Reshaping a minibinder against a Bacteroides caccae outer membrane protein

Target, an outer membrane protein from Bacteroides caccae (possibly just one domain): MNGHKFLKDDIFSVMLAVKIPLFHWGEGHGKIKSAKIELQKAEVMRDEMIEKMQLEVTRNYNILNEAELEVELTENAFSYAEENLQESSKSFETGMETLANFLEAQASWQKAYFEVISAKINYHIAKSKYLNSIGGL

Starting minibinder: MSDKEQMIDQLEYNKNLLKEYMPDNPEAPKLIKEIEDLIEKIKKGEGSLLVLVKAIKDIIQRVTIAVVEEALKKDKKDKDKDKD

Predicted starting complex, target first:
């Protein structure tokens, strides 16, 4: 351990001294090497876990940003669908629009309503997953 | 597809939404009854087209809101269970 070189005063005495320590030396050295290997395995496993947690946080942050944009986009689409249904209703009342076009506007309104709610639910899920990933650090 | 068939198809779609998403909610039979009464009026040719269109708009919007409220209520219950 201290980097000492073997002394070579007498080859017979050095061989006897080396034989006895080598027997115990091999046994003790094997235990230290095994403990170092186990420590290196644990460090690799920790580093892999940290990397996975960082990737999860980044992924969840990106999903959250996408979900937030989807809420905005679906809310804009719903505002348009609501305005369009309102105009379609008035145009139908004055005879300027067909029943088929009105019913299509009503179906579009309903679809847009569901899409806003779905986007808001997905946003809340994405927000919860992001907060959990940073709170799990 | 005729005007009657288009109105009925949209009402039937919304009746199916109530059955699928609100099977245990006591408001669903009431809304289903309203839809069925409206479908019957359409089949018989009762009421003006303007009155029917306003009723269709009203019932579909009420069904839409009710189905969403039921789905949100179930989502809250599932979250509360998971917090145990």
């Amino acid at each position: 351990m201290n980097g000492h070189k073997f002394l070579k005063d007498d080859i017979f005495s050095v061989m006897l001294a080396v034989k006895i320590p080598l027997f115990h030396w091999g046994e003790g050295h094997g235990k230290i090497k095994s403990a170092k290997i186990e420590l290196q395995k644990a460090e690799v496993m920790r580093d892999e876990m940290i990397e996975k947690m960082q990737l999860e946080v980044t992924r969840n942050y990106n999903i959250l940003n996408e979900a937030e944009l989807e809420v905005e986009l679906t809310e804009n689409a719903f505002s348009y669908a609501e305005e369009n249904l309102q105009e379609s209703s008035k145009s139908f009342e004055t005879g300027m629009e067909t029943l088929a076009n009105f019913l299509e506007a009503q179906a579009s309104w309903q679809k847009a309503y569901f899409e806003v709610i779905s986007a808001k639910i997905n946003y809340h899920i994405a927000k919860s997953k992001y907060l959990n990933s940073i709170g799990g650090l | 597809m005729s005007d009657k068939e288009q109105m009925i198809d949209q009402l039937e779609y919304n009746k199916n939404l109530l059955k699928e998403y609100m099977p245990d909610n006591p408001e669903a039979p009431k809304l289903i009854k309203e839809i069925e009464d409206l479908i019957e009026k359409i089949k018989k040719g009762e009421g003006s087209l303007l009155v029917l269109v306003k009723a269709i708009k009203d019932i579909i919007q009420r069904v839409t809101i009710a189905v969403v409220e039921e789905a949100l209520k179930k989502d809250k219950k599932d979250k509360d269970k998971d917090k145990d």

The site is a helical stretch of the target, with Phe92, Leu99 and Phe102 toward one end, Trp109, Gln110, Tyr113 and Phe114 in the middle, and Ile117 and Ile121 beyond. The binder meets it with helices 1 and 3. Below, residues numbered up to 84 are the binder's, and higher numbers are the target's.

All structures and binding effects here come from computation, not experiment. Each mutant is compared with the parent sequence, meaning the best design so far.

1. Y13H + I65K. The binder's Tyr13 grazes the target's Gln110, and Ile65 rests on Tyr113. The pair is predicted to be tolerated, without improving on the parent sequence, which stays. His13 remains marginal and Lys65 still lies against Tyr113, probably because lysine's hydrocarbon stem can stand in for isoleucine.

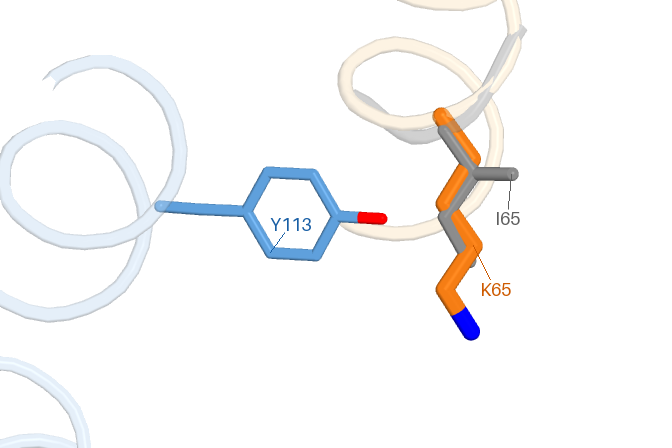
I65K beside the target's Tyr113, with the old side chain gray, the new one orange and target residues blue. Dashes in these pictures mark polar contacts in a single prediction; the text follows the consensus of the predictions, so the two can differ.

2. Q6I + Q61M. Gln6 brushes the target's Ala100 and Leu103, while Gln61 leans on Trp109. This mutant ranks far lower and is dropped. It cannot be placed reliably on the target, so no contacts explain the loss, and neither substitution can be singled out.

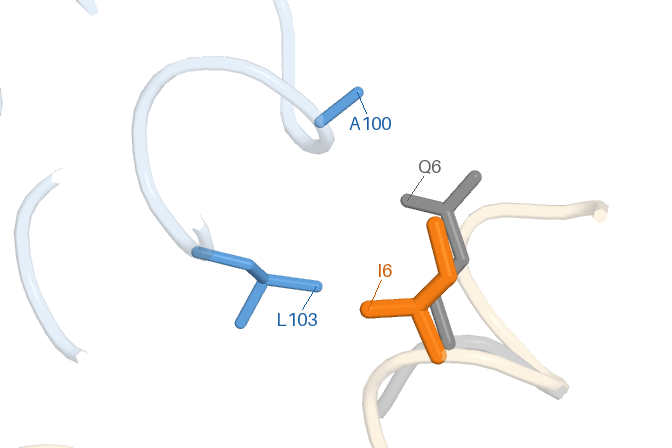
Q6I near Ala100 and Leu103, with the mutant laid onto the earlier design's pose.

3. V68M. Val68 nestles among the target's Tyr113, Phe114 and Ile117. The substitution is disfavored by the calculation and discarded. Methionine touches the same residues, which suggests that its extra length crowds the space.

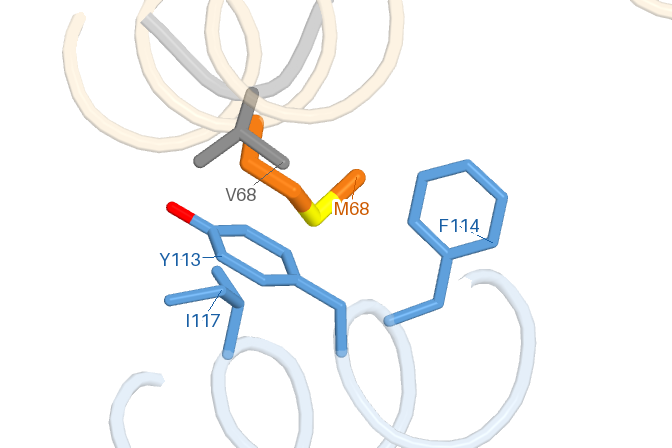
V68M among Tyr113, Phe114 and Ile117.

4. L50K. Leu50 sits against the target's Phe92 and Glu93. The change is predicted to be advantageous, and the mutant becomes the parent sequence. Lys50 trades that packing for a hydrogen bond to the backbone of Glu93. A flexible, positive side chain plausibly suits this acidic neighborhood better than leucine.

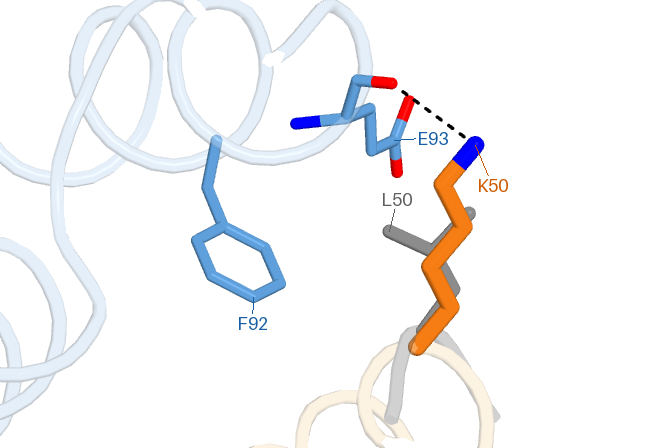
L50K next to Phe92 and Glu93.

5. K54Y. Lys54 only just reaches the target's Glu93. The mutant ranks lower and is set aside. Tyr54 finds no lasting partner, although distant Lys79 now meets His124. Losing a positive charge near Glu93 may be the cost.

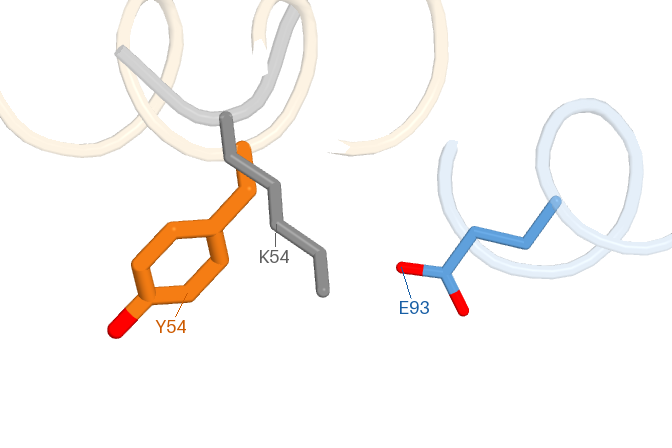
K54Y near Glu93.

6. Q6N + D82Y. Gln6 now rests on the target's Ala100, and Asp82 has no consistent contact. The ranking holds level, so the parent sequence stays. The shorter Asn6 merely skims Leu103, Met7 settles against that leucine, and Tyr82 remains unengaged. The Ala100 contact seems dispensable.

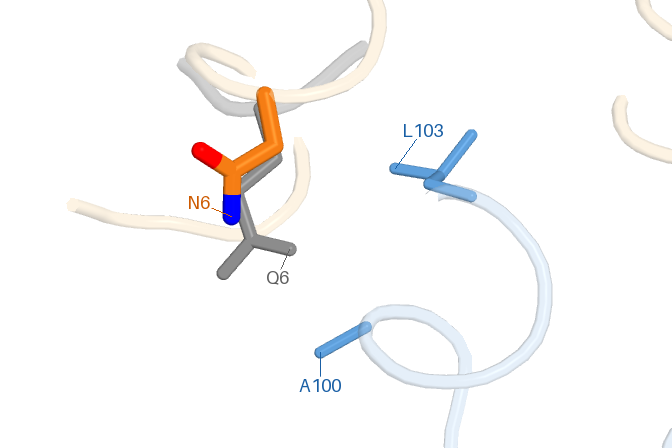
Q6N near Ala100 and Leu103.

7. Q61K + V68A. Gln61 lies on the target's Trp109, and Val68 on Tyr113, Phe114 and Ile117. The pair is favored by the calculation and joins L50K in the parent sequence. Lys61 stays on Trp109, where a positive charge could suit the aromatic ring. Ala68 keeps Tyr113 and Ile117 but lets go of Phe114. Farther along, Leu72 gains Ile117, while Asp75 meets Ile121 and hydrogen bonds to His124. A smaller residue 68 may let the helix settle closer, consistent with the methionine result, but either substitution could be responsible.

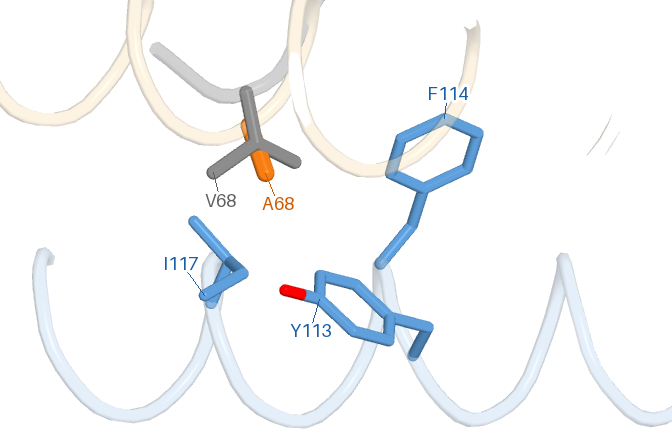
V68A among Tyr113, Phe114 and Ile117.

8. E12N + I60V. Glu12 has no regular partner, and Ile60 presses on the target's Gln106. The calculation is indifferent, and neither change is kept. Asn12 is likewise unengaged, Val60 holds the contact, and Gln10 gains a hydrogen bond to Gln106. Valine appears large enough here.

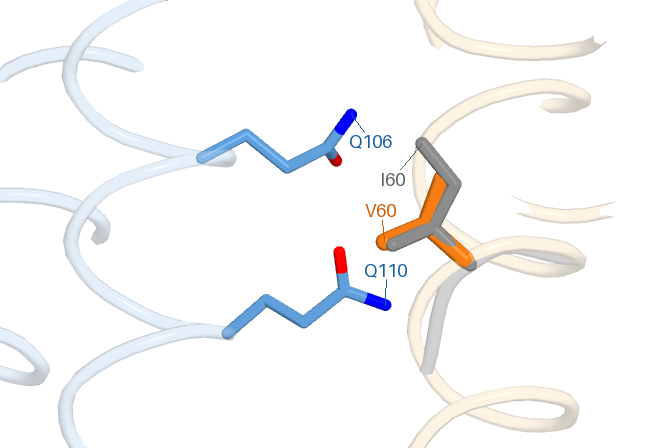
I60V beside Gln106 and Gln110.

9. A71I. Ala71 sits at the fringe of the target's Ile117 and Ile121. The substitution is predicted to be tolerated but is not adopted. Despite its bulk, Ile71 stays peripheral. Leu72 picks up Ile121 while Asp75 loses its hydrogen bond to His124, perhaps an even trade.

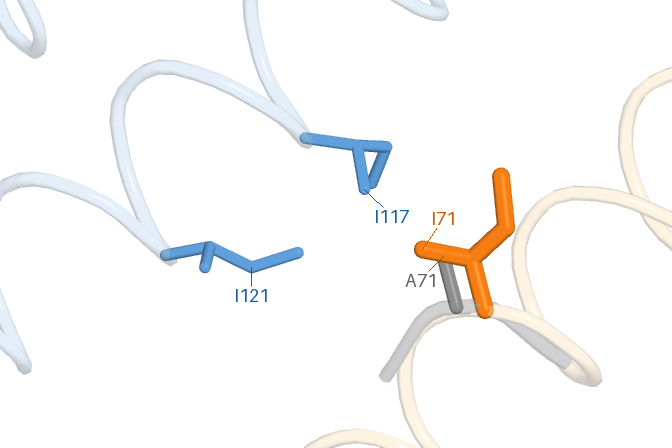
A71I near Ile117 and Ile121.

10. D3E. Asp3 touches the target's Leu99. The mutant ranks alongside the parent sequence, which stands. Glu3 keeps both charge and contact, so the exact length probably matters little.

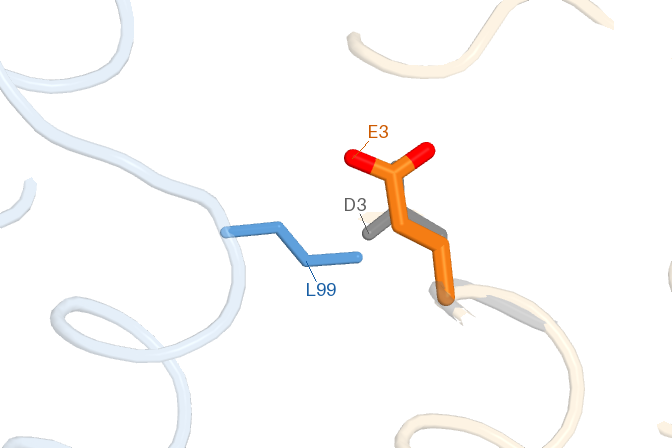
D3E beside Leu99.

11. Q6K + D75M. Gln6 contacts the target's Ala100, while Asp75 lies against Ile121 and hydrogen bonds to His124. The predicted effect is neutral, and the pair is left behind. Lys6 retains Ala100, Met75 lies across Ile121 and His124, and Leu72 reaches Ile121. Nonpolar packing may make up for the hydrogen bond.

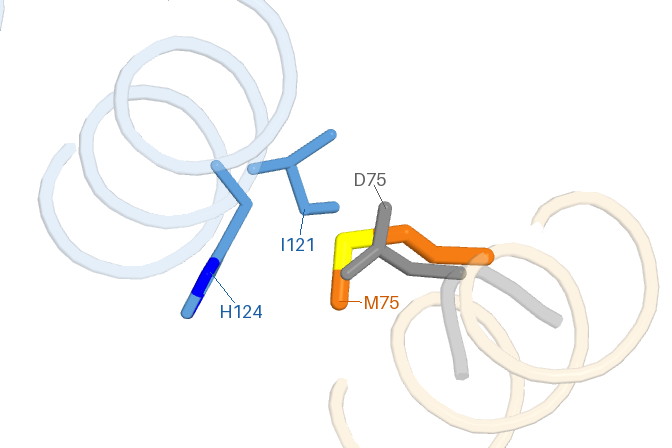
D75M beside Ile121 and His124.

12. I65F. Ile65 rests on the target's Tyr113. Phenylalanine is predicted to be tolerated, with no gain to carry forward. Its ring spans Trp109 as well as Tyr113. Since lysine also fits, this position seems open enough to accept quite different side chains.

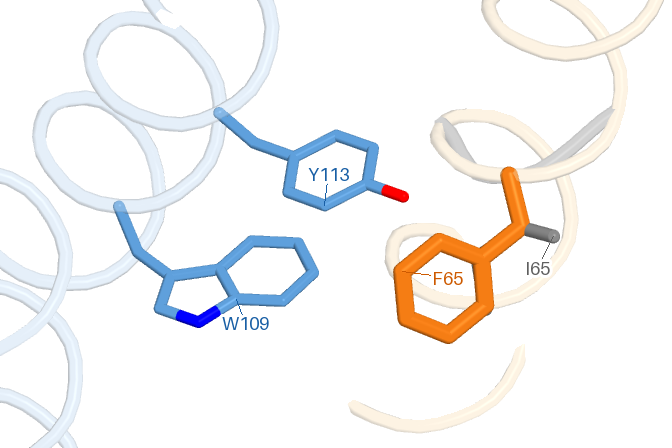
I65F against Trp109 and Tyr113.

13. D75A. Asp75 engages the target's Ile121 and, through a hydrogen bond, His124. The ranking hardly moves, and aspartate stays. Ala75 keeps only Ile121, which Leu72 also contacts. As with methionine, the bond to His124 looks optional.

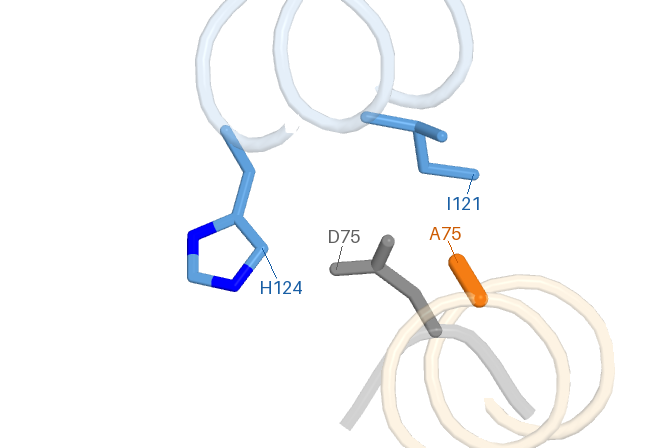
D75A near Ile121 and His124.

14. Q10K. Gln10 lightly touches the target's Leu103, Gln106 and Ala107. Lysine is neither favored nor disfavored by the calculation and is not retained. It only brushes Leu103 and Ala107, probably too loosely for its charge to matter.

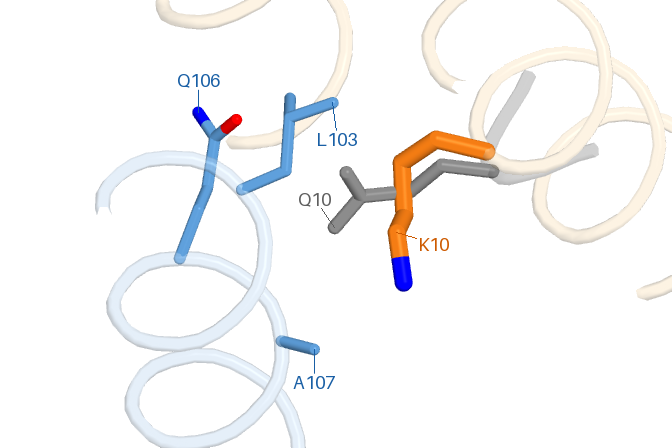
Q10K near Leu103, Gln106 and Ala107.

15. Q6V + T64M. Gln6 rests on the target's Ala100. Thr64 is surrounded by Trp109, Gln110, Tyr113 and Phe114, and hydrogen bonds to Gln110. The pair is predicted to be severely damaging and is rejected. No dependable binding arrangement emerges. Methionine could overfill threonine's niche and cannot replace its hydroxyl. However, both mutants with a beta-branched residue at position 6 fare badly, so valine may also be at fault.

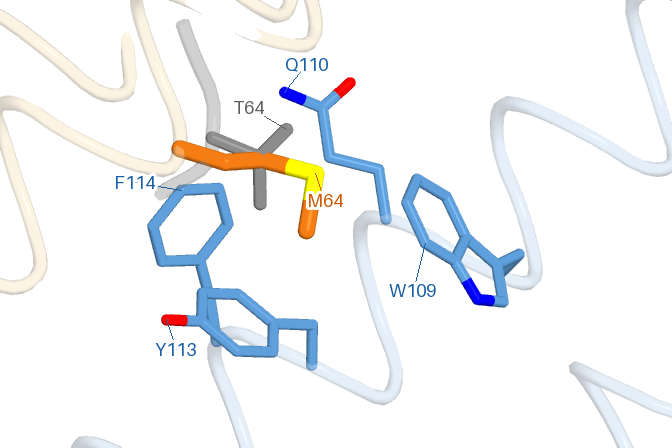
T64M among Trp109, Gln110, Tyr113 and Phe114.

16. Q10L. Gln10 skirts the target's Leu103, Gln106 and Ala107. This mutant ranks level with the parent sequence and does not replace it. Leu10 settles on Gln106, Met7 gains Leu103, and Ile60 gains Gln110. The added contacts bring no evident benefit, suggesting again that position 10 is permissive.

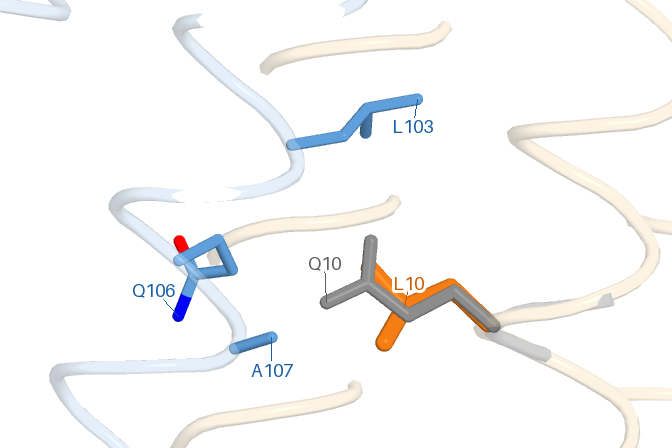
Q10L near Leu103, Gln106 and Ala107.

17. V53M. Val53 sits against the target's Phe92 and Phe102. Methionine is predicted to be tolerated, though valine is kept. Met53 holds both rings and extends to Glu93, and Leu72 gains Ile121, but Leu49 comes off Phe92. The longer side chain may simply redistribute the packing.

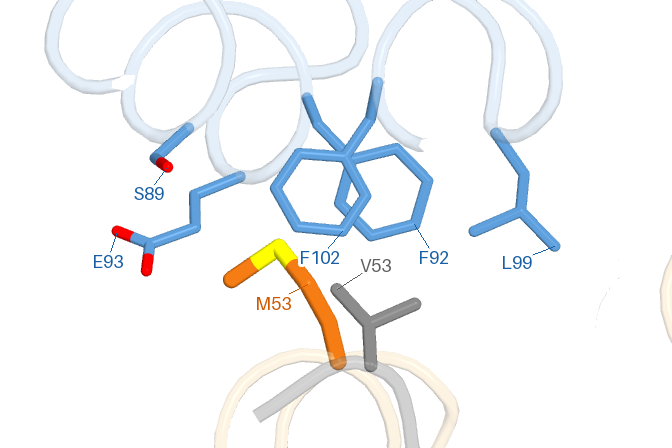
V53M amid Ser89, Phe92, Glu93, Leu99 and Phe102.

18. L49H. Leu49 lies on the target's Phe92. The calculation finds little difference, and the parent sequence is unchanged. His49 makes only glancing contact with Phe92 and Leu99, so close packing from this position appears unnecessary.

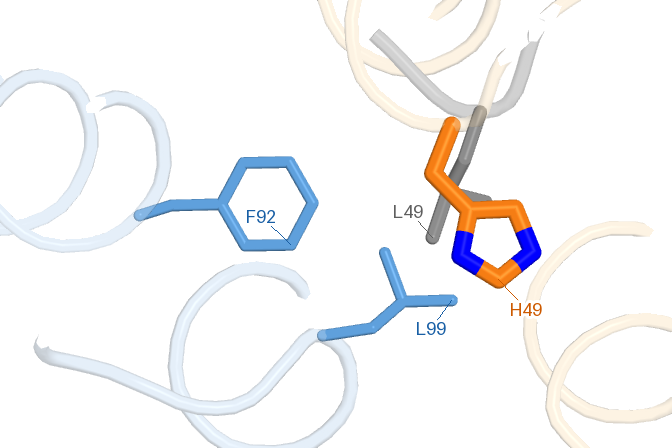
L49H near Phe92 and Leu99.

The best design overall is mutant 7, carrying L50K + Q61K + V68A. It ranks far higher than the starting design, and its interface is predicted with confidence.

Final minibinder: MSDKEQMIDQLEYNKNLLKEYMPDNPEAPKLIKEIEDLIEKIKKGEGSLKVLVKAIKDIIKRVTIAVAEEALKKDKKDKDKDKD

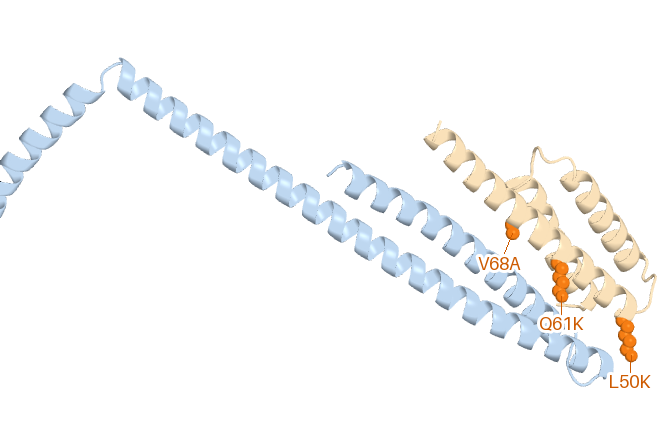
The final complex, with the target pale blue, the binder pale orange and side chains that differ from the start as orange spheres.

So what does this target want? The predictions favor a helix laid along its aromatic and aliphatic surface. At the center, the binder's small, polar Thr64 fits among the target's Trp109, Tyr113 and Phe114 and hydrogen bonds to Gln110, as does Asn14. Nonpolar side chains fill in around it: Val53 on Phe92 and Phe102, Ile60 on Gln106, Leu17 and Val67 on Phe114, Leu72 on Ile117, and Met7 on Leu99. Lys57 adds a hydrogen bond to Ser89.

The calculations also favor lysine at binder positions 50 and 54, near the target's Glu93, although neither holds a steady contact in the final model. Lysine at 61 on Trp109 and a small alanine at 68 are favored as a pair. Positions 3, 10, 49, 65, 71 and 75 accept the alternatives tried, and extra contacts there bring no predicted gain.

The predictions argue against methionine at 68, tyrosine at 54, and the combinations Q6I + Q61M and Q6V + T64M, whose individual effects remain unresolved.